Target, a bacterial polymerase beta nucleotidyltransferase domain-containing protein: MTLLQRLDRERVERREALRLEVRQQLRDVLRRLNPASEVVIFGSVAEPFHFTETSDIDLALAAEPAGLSIYQLTGLLAEEMGRPVDVILLSECRFRDRILEEGELWTLPR

Starting nanobody: QVQLQESGGGLVQPGGSLRLSCAASGTTFRLYLAGWYRQAPGKERELVASILNPRSINYAESVEGRFTISRDNVKNTLYLQMNSLKPEDTAMYYCRDGVFNSWGQGTQVTVSS

Predicted structure:
Amino acid sequence: MTLLQRLDRERVERREALRLEVRQQLRDVLRRLNPASEVVIFGSVAEPFHFTETSDIDLALAAEPAGLSIYQLTGLLAEEMGRPVDVILLSECRFRDRILEEGELWTLPR
Amino acid sequence: QVQLQESGGGLVQPGGSLRLSCAASGTTFRLYLAGWYRQAPGKERELVASILNPRSINYAESVEGRFTISRDNVKNTLYLQMNSLKPEDTAMYYCRDGVFNSWGQGTQVTVSS
Repeated sequence: MTLLQRLDRERVERREALRLEVRQQLRDVLRRLNPASEVVIFGSVAEPFHFTETSDIDLALAAEPAGLSIYQLTGLLAEEMGRPVDVILLSECRFRDRILEEGELWTLPR
Repeated sequence: QVQLQESGGGLVQPGGSLRLSCAASGTTFRLYLAGWYRQAPGKERELVASILNPRSINYAESVEGRFTISRDNVKNTLYLQMNSLKPEDTAMYYCRDGVFNSWGQGTQVTVSS
């Protein structure tokens, strides 16, 4: 294995470790905020080896969050996560088939 | 909007099995985020199982290992296979579509000796 191949493998592994860390942090934040009983994550955060240092976090909800506006939730999440977060409603999303196929369902405790 | 109709409930002895079905109809025919909920008398409605895709399925702790949720996208039908039924599983069972927050009318499951 060449030096370039080793460095490339280490970069890929570091990025995957970042994705897993971001996912754990996101889960902890969502449990505290408890905006809904179910949340769908999608995009690179949900796809092994596709998340990078510049990636956004993509979420979908079935309904407006309890006790918060979408604006408030998006802002709180971005602040807590230290990166941009997009929150969408499934009922308003033109790409629902993509979310269905690629998305990951999280259930949050009450 | 989606119209949902549950079927397959009934009276069964402890340890028995039932298979619930939820047929989706209307102008929009595909279930996306879908699930089964149940409500016993005097209790709040609770999640039993939900499915987004075959790799993203959640179960309530009380039913894990005994119940299996599945979806047939061709028939646009959601299923709940219930095995090893217990008296505490007695409830009205509801199908839900999470995209449009639509509910069926329910099907009764009664588990008694």

The site on the target comprised strand residues Glu38, Val40, Glu104, Leu105 and Thr107, a helical stretch within Arg96 to Glu102, and nearby loops. Both chains are numbered sequentially, with no antibody scheme. All structures and binding changes were computed, not measured. Each mutant was compared with its parent, the best design up to that point.

## Mutant 1: positions 50 and 58

With serine 50 to tyrosine and asparagine 58 to arginine, predicted recognition was poorer than in the parent. These CDR2 residues had hydrogen-bonded to target Glu38 and Thr107, respectively. The bulkier pair could not be placed reliably, and neither replacement could be blamed alone.

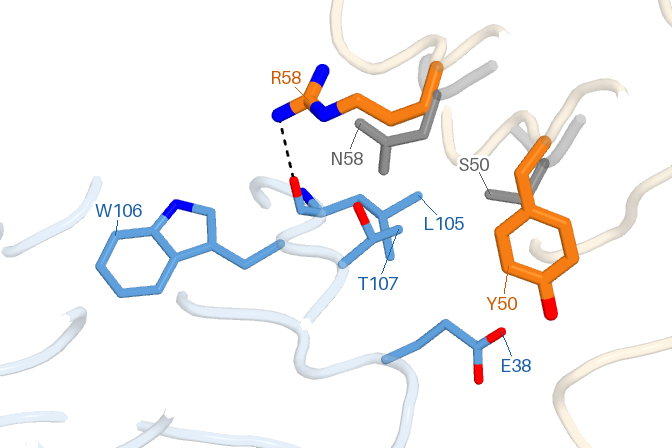
Serine 50 to tyrosine and asparagine 58 to arginine near target Glu38, Leu105 and Thr107, with old side chains gray, new ones orange and target residues blue. The close-ups each come from a single predicted structure, whose polar contacts are dashed; only those that persist from model to model count as bonds in the text.

## Mutant 2: positions 53 and 56

Asparagine 53 to tyrosine with serine 56 to asparagine made predicted binding much weaker. In CDR2, Asn53 had hydrogen-bonded to the target backbone at Leu100 and Gly103, and Ser56 at Leu105. The mutant's pose was uncertain, but such bonds generally tolerate little change in side-chain reach.

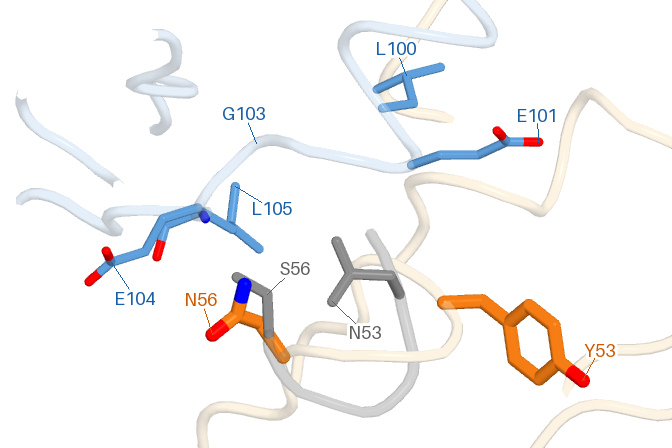
Asparagine 53 to tyrosine and serine 56 to asparagine near target Leu100, Gly103 and Leu105.

## Mutant 3: position 56

Serine 56 to glycine seemed to hurt predicted binding greatly. No dependable pose emerged. Glycine may have sacrificed the bond to the target's Leu105 backbone, or loosened the loop.

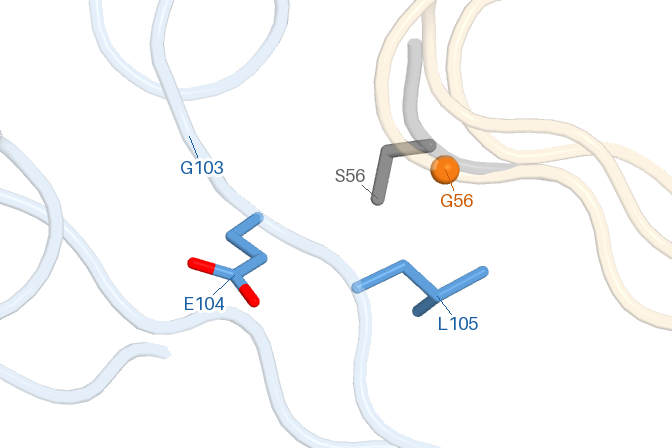
Serine 56 to glycine beside target Gly103, Glu104 and Leu105.

## Mutant 4: position 51

Isoleucine 51 to leucine yielded a looser predicted binder. This CDR2 residue had only grazed target Leu105, and the mutant's placement was uncertain, so contacts did not explain the loss.

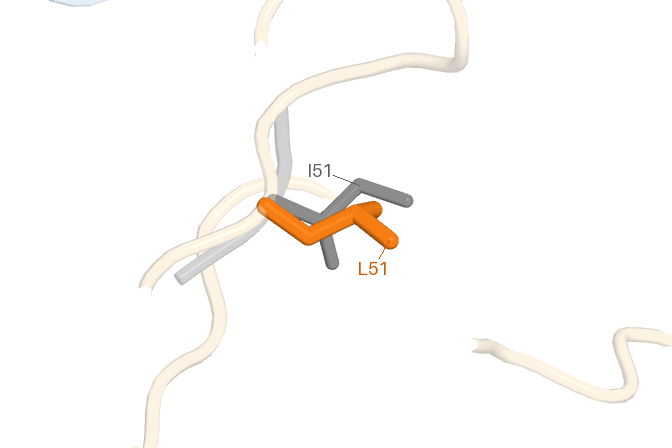
Isoleucine 51 to leucine, with no target residue close enough to draw.

## Mutant 5: position 96

The arginine 96 to methionine mutant looked like a worse binder in the model. The CDR3 arginine had formed a salt bridge with target Glu38, whereas uncharged methionine made no lasting contact. The positive charge probably mattered.

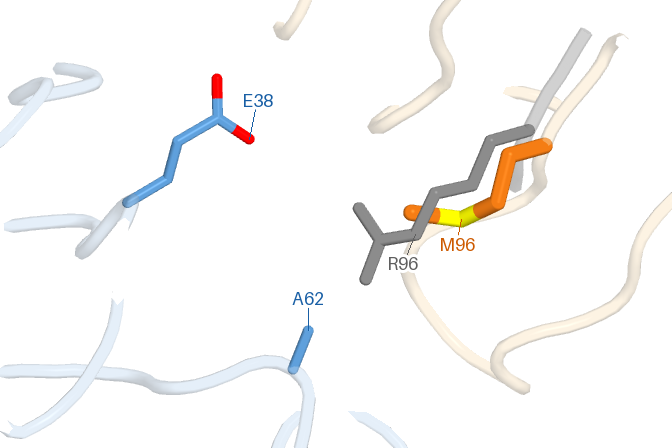
Arginine 96 to methionine near target Glu38 and Ala62.

## Mutant 6: position 30

With arginine 30 to glycine, predicted recognition was far poorer. The CDR1 arginine had formed a salt bridge with target Asp97. The mutant had no reliable pose, so lost charge could not be distinguished from added flexibility.

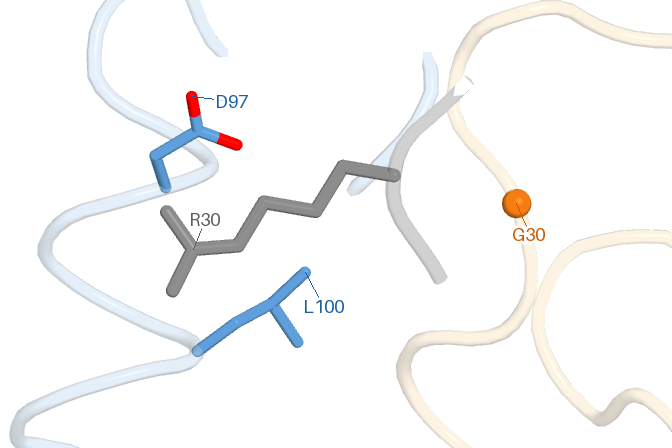
Arginine 30 to glycine near target Asp97 and Leu100.

## Mutant 7: positions 28 and 50

Threonine 28 to asparagine with serine 50 to asparagine made predicted binding stronger. Position 28, in CDR1, had no stable contact before or after. Asn50 kept the hydrogen bond to target Glu38, added one to Thr107 and packed against Leu105. Its slightly longer polar side chain plausibly helped, although it was not tested alone. Both replacements were carried forward.

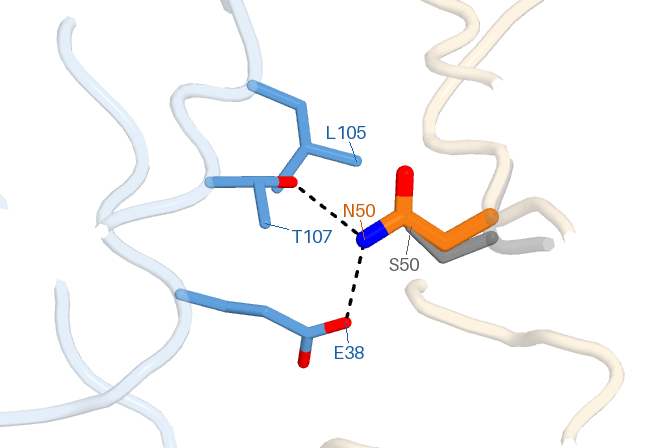
Serine 50 to asparagine among target Glu38, Leu105 and Thr107.

## Mutant 8: positions 56 and 58

Serine 56 to glycine with asparagine 58 to arginine appeared to hurt modelled binding severely. Both parent residues had hydrogen-bonded to the target's Leu105 backbone. Gly56 now only brushed Leu105, and Arg58 only brushed Thr107, while binder Phe100 gained packing against target Arg96. Gly56 had already been costly alone, leaving the share of Arg58 unknown.

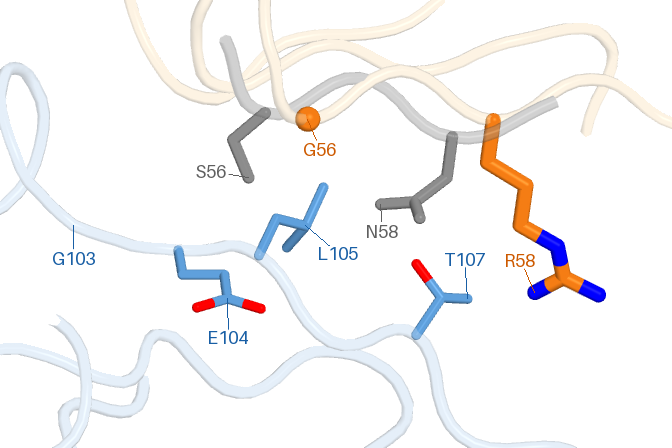
Serine 56 to glycine and asparagine 58 to arginine near target Leu105 and Thr107.

## Mutant 9: positions 52 and 100

Leucine 52 to tryptophan with phenylalanine 100 to methionine yielded a predicted binder roughly equivalent to the parent. In CDR2, Trp52 retained packing against target Val40, Leu100, Gly103 and Leu105, exchanged Glu104 for Leu90 and Ile99, and hydrogen-bonded to the backbone of Ile99 and Leu100. In CDR3, Met100 lost the packing against target Ser91, and binder Asn50 lost its Glu38 bond. Gains and losses may have cancelled, and the parent was retained.

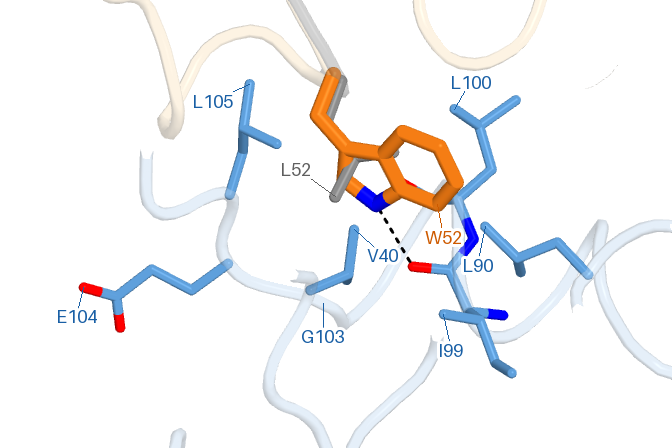
Leucine 52 to tryptophan among target Val40, Leu90, Ile99, Leu100 and Leu105.

## Mutant 10: position 32

The tyrosine 32 to asparagine mutant looked neither better nor worse in the prediction. This CDR1 position kept its packing against target Leu100 but lost Asp97, while binder Asn58 gained packing against Thr107. The ring seemed dispensable, but the replacement was not kept.

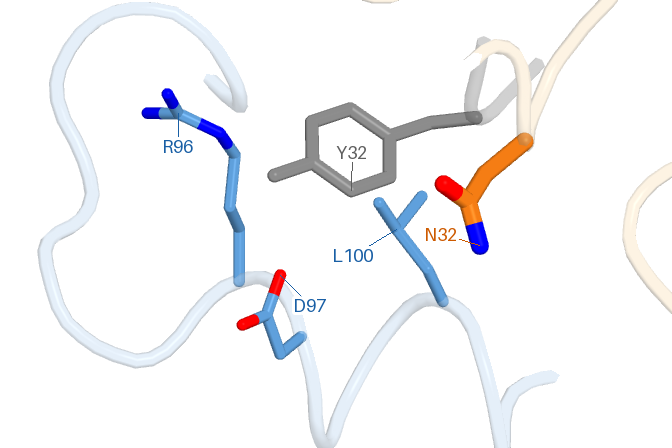
Tyrosine 32 to asparagine near target Arg96, Asp97 and Leu100.

## Mutant 11: positions 33 and 96

With leucine 33 to valine and arginine 96 to histidine, predicted recognition was poorer. In CDR1, Val33 still packed against target Leu105, and binder Ser56 gained contact with Glu104. The shorter, mostly neutral His96 scarcely reached target Glu38. Loss of the salt bridge was the likely cause, as with methionine, although valine may have contributed.

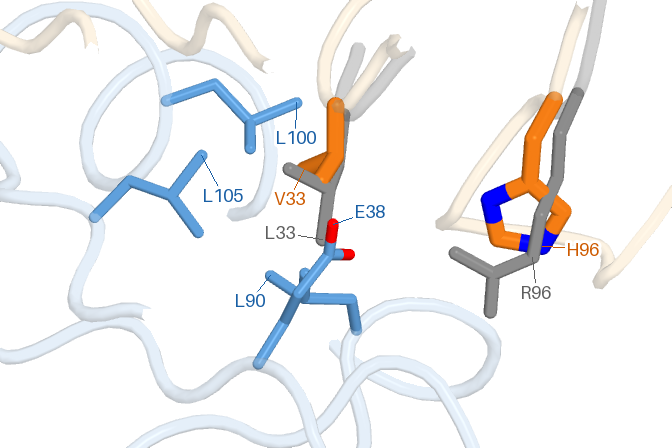
Leucine 33 to valine and arginine 96 to histidine near target Glu38 and Leu105.

## Mutant 12: position 33

Leucine 33 to alanine made predicted binding far weaker. The pose was unresolved, but a methyl group was probably too small to replace leucine's hydrophobic packing against target Leu105.

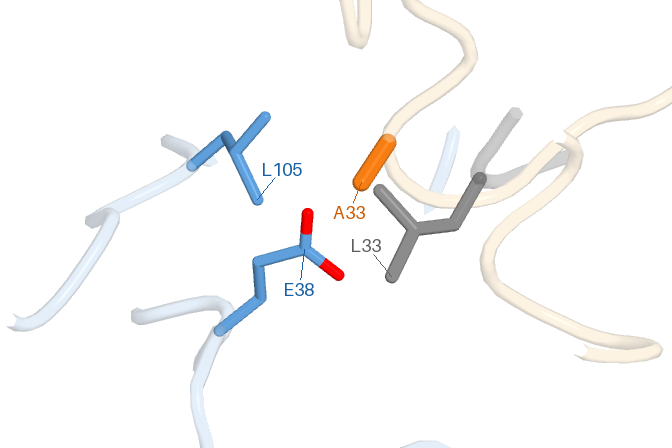
Leucine 33 to alanine near target Glu38 and Leu105.

## Mutant 13: position 98

Glycine 98 to isoleucine seemed to help predicted binding. The CDR3 glycine had hardly contacted target Glu38 and Ala62, whereas isoleucine packed against Glu38, perhaps filling a gap. Framework Tyr37 of the binder gained a hydrogen bond to Glu38 as Asn50 lost its own. This mutant became the parent.

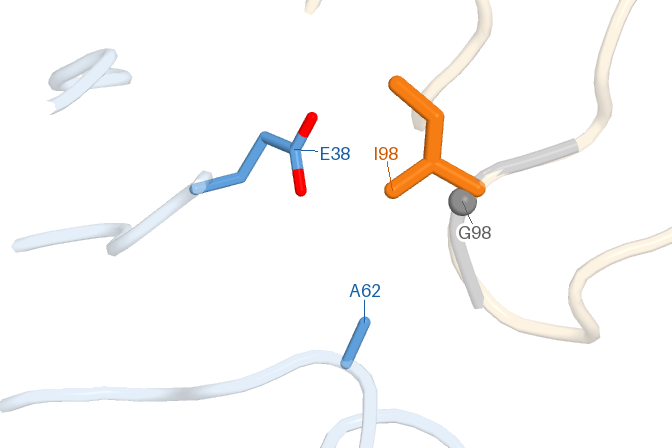
Glycine 98 to isoleucine beside target Glu38 and Ala62.

## Mutant 14: position 53

Asparagine 53 to phenylalanine yielded a much looser predicted binder. Asn53 had hydrogen-bonded to the target backbone at Leu100, Glu101 and Gly103. The nonpolar ring could not do so and only skimmed Leu100. Other contacts shifted, including a new bond from binder Arg55 to the target's Glu102 backbone, without compensating. Together with the earlier tyrosine mutant, this suggested a need for a compact polar side chain.

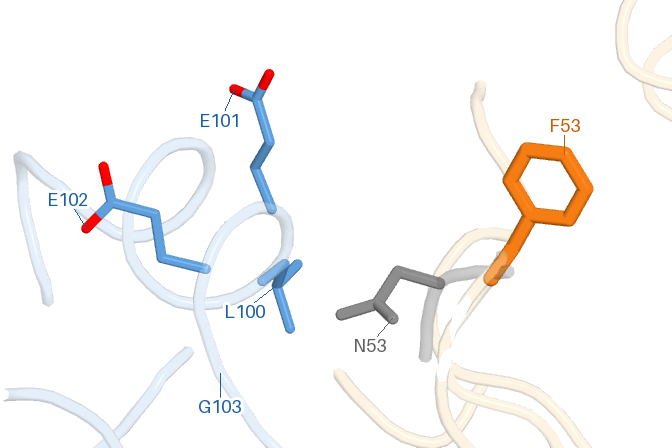
Asparagine 53 to phenylalanine near target Leu100, Glu101, Glu102 and Gly103.

## Mutant 15: position 98

The isoleucine 98 to leucine mutant looked like a worse binder in the model. Both isomers packed against target Glu38, but binder Val99 exchanged its contact with target Ser91 for one with Arg96. Isoleucine's branching close to the backbone may have positioned CDR3 better.

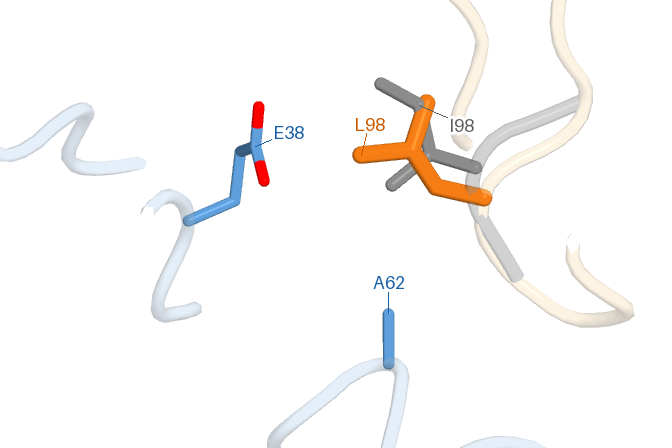
Isoleucine 98 to leucine beside target Glu38 and Ala62.

## Mutant 16: position 99

With valine 99 to isoleucine, predicted recognition improved over the parent. This CDR3 residue kept its packing against target Leu90 and Ser91 and now also reached Leu100. The extra carbon probably extended the hydrophobic contact, and the replacement was kept.

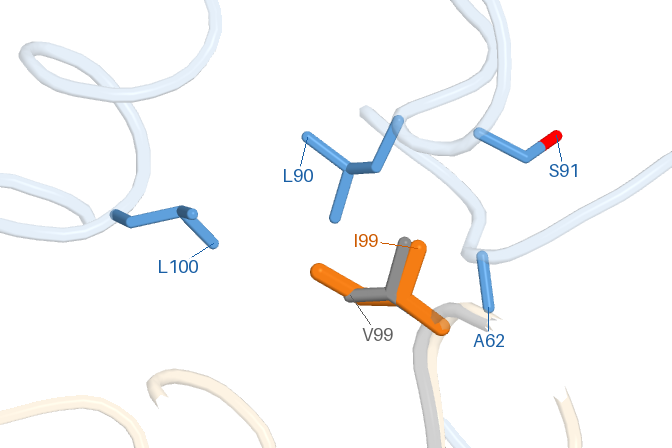
Valine 99 to isoleucine among target Ala62, Leu90, Ser91 and Leu100.

## Final design and site preferences

The best design was mutant 16: QVQLQESGGGLVQPGGSLRLSCAASGTNFRLYLAGWYRQAPGKERELVANILNPRSINYAESVEGRFTISRDNVKNTLYLQMNSLKPEDTAMYYCRDIIFNSWGQGTQVTVSS

It carried Asn28, Asn50, Ile98 and Ile99, and was predicted to bind far better than the starting nanobody, with moderate confidence in the interface.

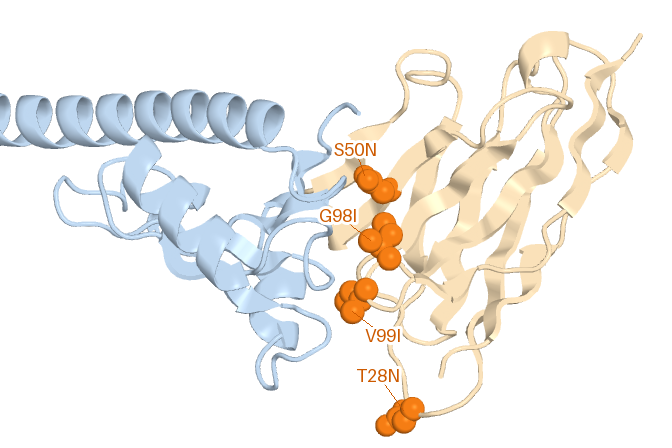
The final complex, with the target pale blue, the binder pale orange and side chains differing from the start as orange spheres.

The predictions favored compact polar residues in CDR2: Asn53 against the target backbone at Leu100, Glu101 and Gly103, Ser56 and Asn58 against that of Leu105, and Asn50 and Asn58 at Thr107. Target Glu38 was best served by a salt bridge from binder Arg96, a hydrogen bond from Tyr37 and packing from Ile98. The hydrophobic surface formed by target Val40, Leu90, Leu100 and Leu105 suited substantial nonpolar side chains at binder positions 33, 52 and 99.

The predictions disfavored aromatic rings at binder position 53, glycine at 56, alanine at 33, leucine at 51 or 98, and loss of the charge at 96. Glycine at 30 was also costly in the starting design, although the Arg30 salt bridge was not among the final contacts.